Researcher: The target is deoxycytidylate deaminase, with this sequence: MTELKRDQAWWDRHFLGVAKAVANASKDPSTKIGAIIVRPDRSEVSQGYNGFPKGIADTAERLNDRDQKLELVIHGEENALLKAHENVSGCTMYVWPLFSCAKCALKIIQSGITRVVSPPATQERWKASYEKAMALYDEAGVAYTFIEGEI

The starting minibinder is: MLESMSPDERRRFFKALENLIRNIRSEIEDFESQSGGDPTEELFRSFVRRVRFLIEHFLRQFQ

Here is the predicted structure of the unmutated complex.
């Protein structure tokens, strides 16, 4: 009897699609970010999208005032980590539509995540931060995989 | 060129090289899996772009 299996590429596209759906919950008027943490056996640990912490009101004034928004916003990657409530060593994080900023990369490394999957890290305005994040991942031994095309 | 690097610089270089190899291996595995041995032109071009990006990033770290 032949066992039917899906390869890593299939699962990476699948979970990146889940991260994209998670991003839709974000109220950020500029960029909506979704993240999901997945175990080696492909079960889900947690999800996160960028937004203000629970208990902080999502008023239009705050969301449309760049300075207030940036002071209050928690990144999707950070929210996924905070909601994990378990040890995530060896897990994979999927992030859509952007790659890691340098600050999130440090937290991802500290958490024990060993692989990050996202669309290509080619956004020009974030290039310097992406280069720093990749250099940090290289030093720490965190793999990163880029998925091109429609999700 | 390695002889002009400090011990710390050499360590970072080889750790980055190890991670580059790991990332490229993952790209090869994905490509072989998605192609089934007969890739579309688009799939092959996407693979080349991603591998090139990884290599170029590595080289920029050690210019």

Modeller: All the structures and outcomes here come from computation, and none from experiment.

Researcher: Is the binder worse after E9R than the starting sequence is?

Modeller: No, it is predicted to bind better. Position 9, in helix 1, makes no lasting target contact with either side chain. Binder R11 gains a salt bridge to target E139, while binder R50 loses contact with target F146, so the benefit may be indirect. This mutant becomes the parent sequence.

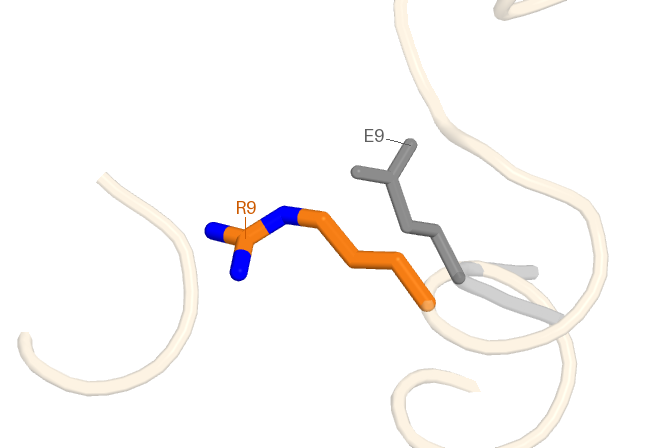
E9R, with the old side chain gray and the new one orange; target residues, otherwise blue, are too distant to appear. In every panel, a dashed line is a polar contact in that particular model; the discussion ignores those that don't recur across predictions.

Researcher: Would Q61R be worth keeping?

Modeller: No, predicted binding declines. In helix 2, glutamine rests against target A135 and hydrogen-bonds to target D138. Arginine keeps the first contact and makes the second a salt bridge. That sounds favorable, so the contacts don't explain the decline.

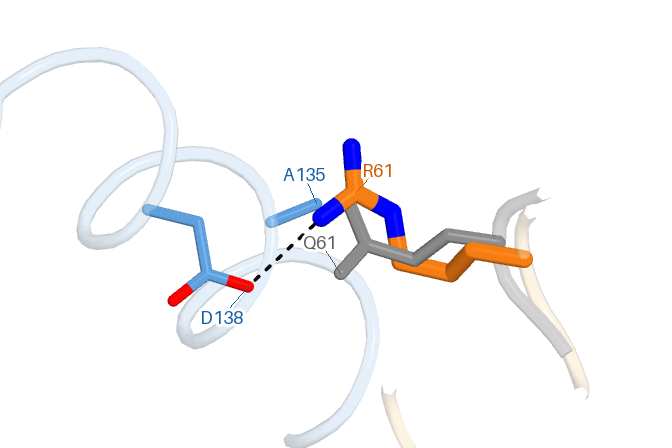
Q61R beside target A135 and D138.

Researcher: Does N19D hurt binding?

Modeller: Yes, badly, in the prediction. This helix 1 asparagine hydrogen-bonds to target D138 and the V142 backbone, and lies against target D138 and G141. With aspartate, the binder cannot be placed reliably. Losing a hydrogen-bond donor and adding negative charge beside D138 probably both matter.

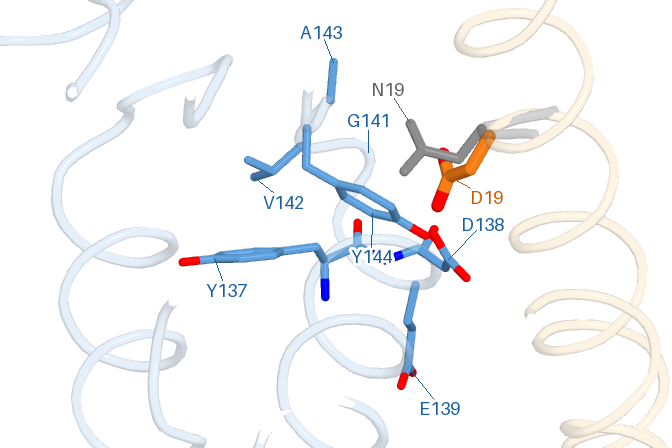
N19D overlaid on the parent's pose, near target D138, G141 and V142.

Researcher: Is the E27V mutant a worse binder than the parent sequence?

Modeller: Yes, it is expected to bind worse. The helix 1 glutamate only grazes target T145 and F146, and valine makes no consistent contact. Other contacts come and go, with the bridge from binder R11 to target E139 among the losses, leaving the cause unclear.

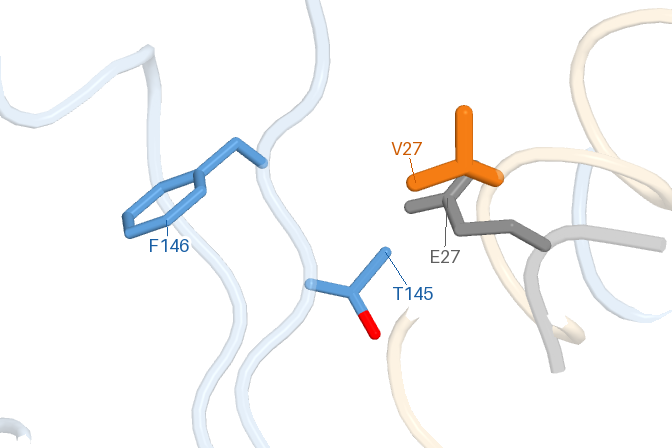
E27V with target T145 and F146.

Researcher: If R50N were adopted, would it be worth keeping?

Modeller: No, computed binding declines. Arginine reaches from helix 2 to lie against target E148, whereas asparagine just brushes target P120, F146 and E148. It may be too short, though contacts also shift along helix 1.

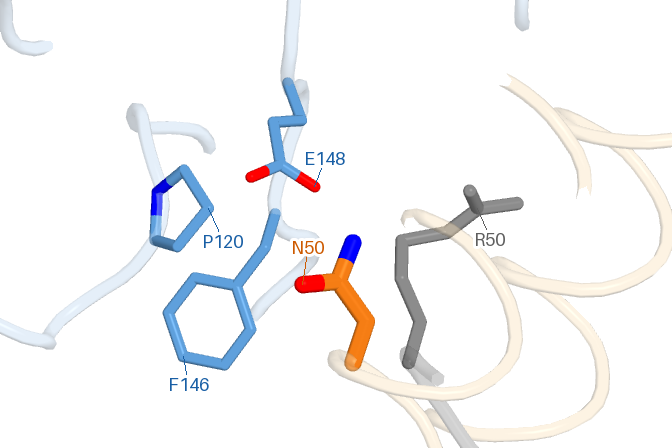
R50N with target P120, F146 and E148.

Researcher: Does E27T hurt binding?

Modeller: Yes, it hurts predicted binding. Threonine gives up glutamate's faint contact with target T145 and F146, amid gains and losses elsewhere. Like valine, it is short and branches near the backbone, which may limit its reach and suit the helix poorly.

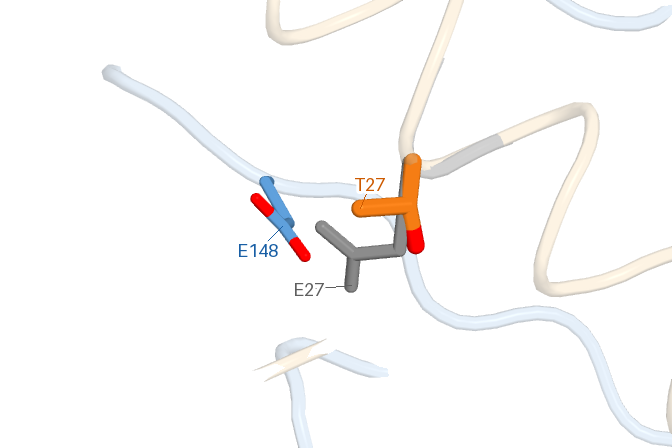
E27T near target E148, with the old binder overlaid on the new pose.

Researcher: Is the binder worse with N19Y?

Modeller: Yes, it is predicted to be far worse. No dependable bound arrangement emerges. The bulky ring probably cannot fit where asparagine hydrogen-bonds to target D138 and the V142 backbone. Together with N19D, this suggests that both size and hydrogen bonding matter here.

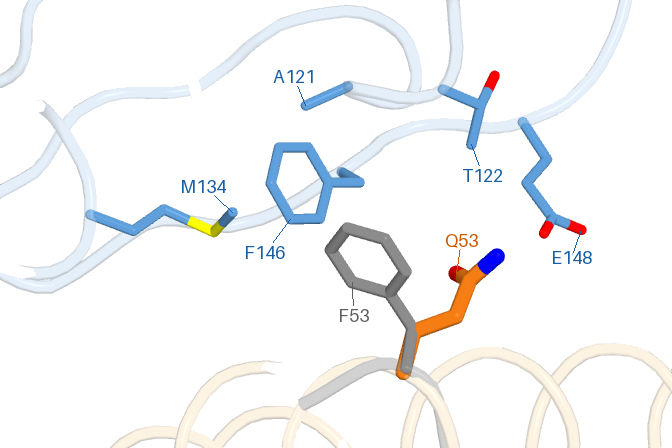
N19Y overlaid on the parent's pose, near target D138, G141 and V142.

Researcher: Would F53Q be worth adopting?

Modeller: No, modelled binding falls sharply. The helix 2 phenylalanine sits against target A121, M134 and F146, and with glutamine the binder's placement becomes uncertain. A polar amide is presumably a poor match for that nonpolar patch.

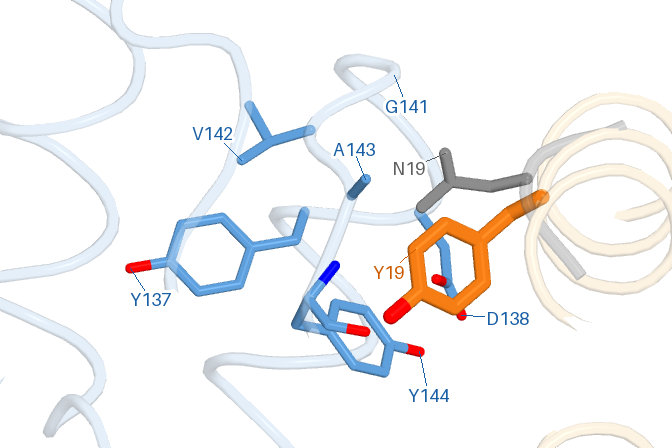
F53Q overlaid on the parent's pose, near target A121, M134 and F146.

Researcher: Does F53H hurt binding?

Modeller: Yes, the predicted loss is large, and the model finds no trustworthy fit. Histidine keeps a ring but is smaller and more polar than phenylalanine. Target A121, M134 and F146 seem to need hydrophobic bulk, which neither replacement supplies.

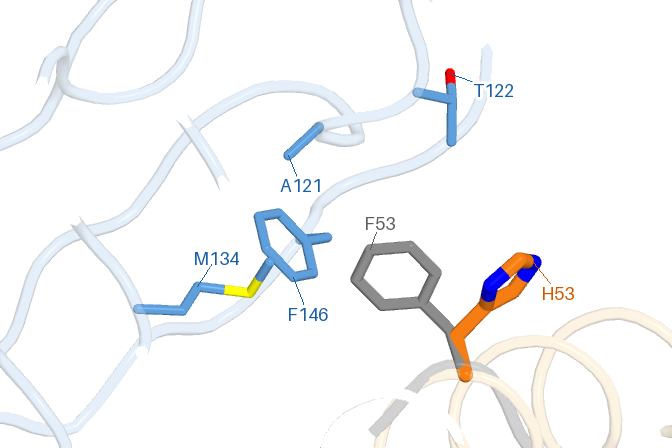
F53H overlaid on the parent's pose, near target A121, M134 and F146.

Researcher: Does the R12D mutant bind worse than the parent sequence?

Modeller: Yes, far worse, by prediction. Arginine in helix 1 lies against target E139, and with aspartate there is no reliable docking. Repulsion between the two acids is a plausible contributor. The parent sequence still carries only E9R.

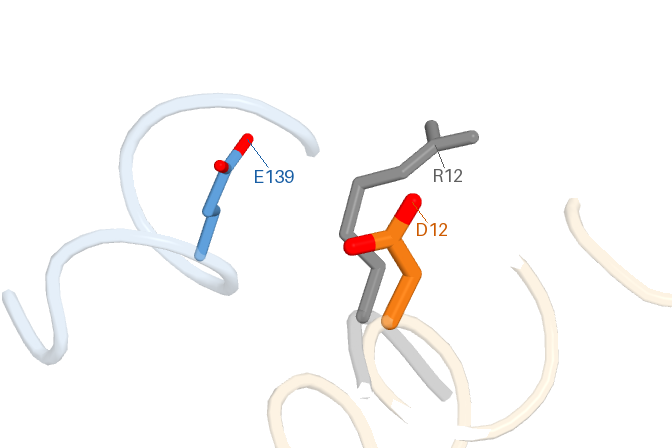
R12D with target E139.

Researcher: Would S33H be worth keeping?

Modeller: Yes, predicted binding improves. The helix 1 serine touches and hydrogen-bonds to target D7. Histidine does both and also reaches target A9 and W10, so covering more surface may be what helps. Contacts shift elsewhere too: binder K15 gains a hydrogen bond to the target E139 backbone, while binder R11 loses its salt bridge. The parent sequence is now E9R/S33H.

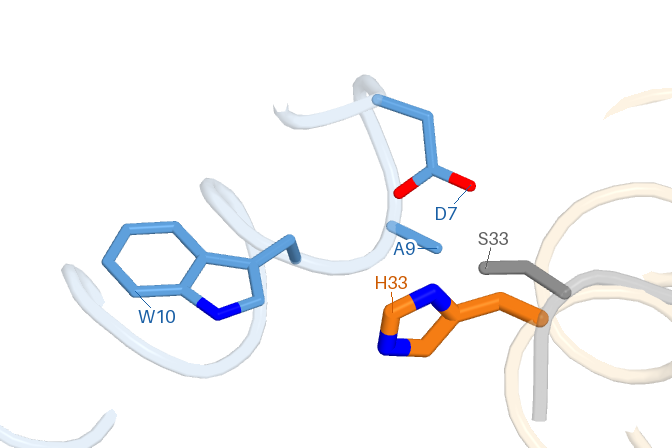
S33H near target D7, A9 and W10, with the old binder overlaid on the new pose.

Researcher: Does E27Q hurt binding?

Modeller: No, it is predicted to help. In the current parent, glutamate rests against target F146 and hydrogen-bonds to its backbone. Glutamine does the same, while binder S26 loses a hydrogen bond to target T145, so the contacts show no obvious gain. Perhaps a neutral amide suits this backbone better while keeping the reach that valine and threonine lack. E27Q joins the parent sequence.

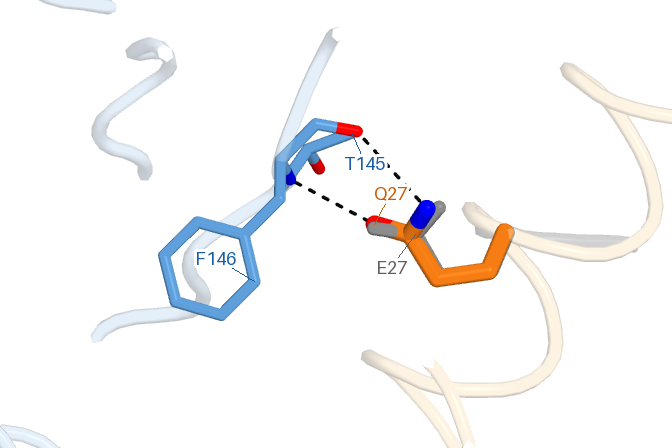
E27Q with target T145 and F146.

Researcher: Is the binder worse after D30L?

Modeller: No, it is expected to bind about the same. This helix 1 position trades a salt bridge with target R13 for nonpolar contact with target A9 and I147, and binder Q34 also loses its hold on R13. The gains and losses may cancel. The parent keeps D30.

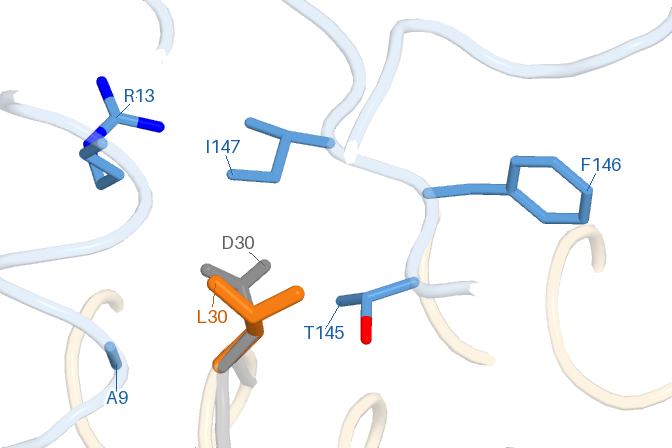
D30L with target A9, R13 and I147.

Researcher: Would S4K be worth adopting?

Modeller: Not especially; computed binding barely changes. Position 4 is in a binder loop, where neither serine nor lysine holds a contact with the target. Serine stays.

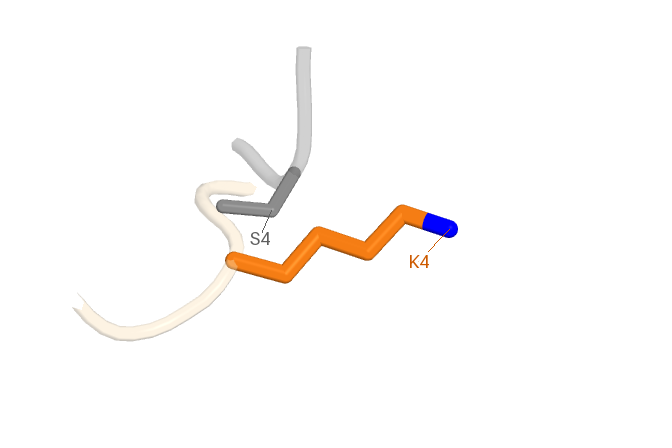
S4K, with no target residue near enough to show.

Researcher: Does Q34L hurt binding?

Modeller: Yes, it hurts modelled binding. Both side chains extend from helix 1 to touch target R13, but only glutamine hydrogen-bonds to it. Losing that bond is the likely cost, and the parent keeps Q34.

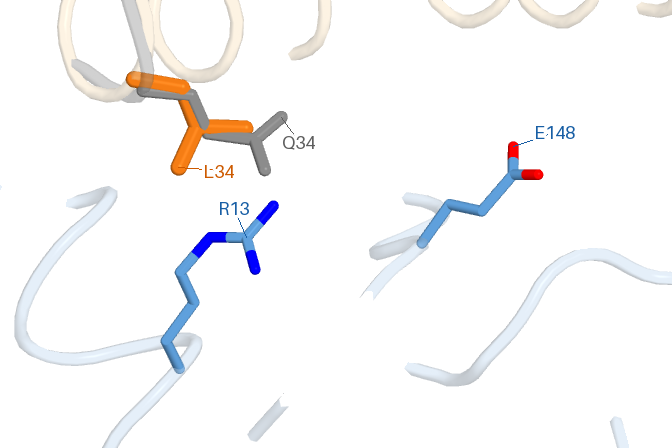
Q34L with target R13 and E148.

Researcher: Is the R12N mutant a worse binder than the parent sequence?

Modeller: Yes, it is predicted to bind far worse. In this parent, arginine forms a salt bridge with target E139, which asparagine merely touches. Contacts also rearrange along helix 1, where binder N19 no longer rests against target D138. Since neutral and acidic replacements both fare badly, arginine's positive charge and reach probably matter.

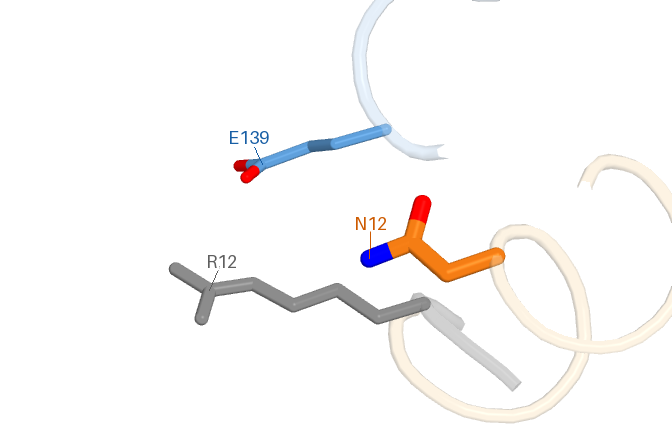
R12N with target E139.

Researcher: Which design is best overall?

Modeller: E9R/E27Q/S33H, which is predicted to bind far better than the start and has a confidently modelled interface. Its sequence is: MLESMSPDRRRRFFKALENLIRNIRSQIEDFEHQSGGDPTEELFRSFVRRVRFLIEHFLRQFQ

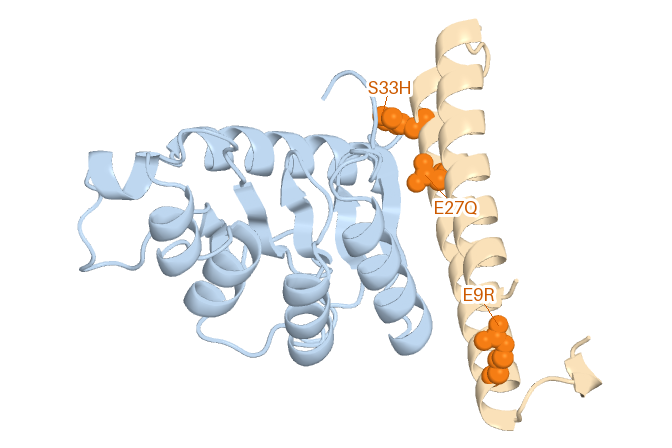
The whole final complex, with the target pale blue, the binder pale orange and the E9R/E27Q/S33H side chains as orange spheres.

Researcher: What does this target want from a binder?

Modeller: The predictions most strongly favor keeping a long, positive side chain at binder position 12 for target E139, a small neutral amide at 19 for target D138 and the V142 backbone, and a hydrophobic ring at 53 for target A121, M134 and F146.

Around those, they favor binder Q27 along the target F146 backbone, binder H33 against target D7, A9 and W10, and binder Q34 at target R13. They also prefer binder R50 by target E148, binder Q61 by target D138, and arginine at position 9 despite its lack of steady contact. Binder N23 and L54 meet target Y144, and binder H57 and R60 meet target E131, but their preferences are untested.

The predictions argue against acids at binder positions 12 or 19, a bulky ring at 19, polar replacements at 53, short branched residues at 27, leucine at 34, and shortening the arginines at 12 or 50. As Q61R shows, a new salt bridge alone does not guarantee better predicted binding.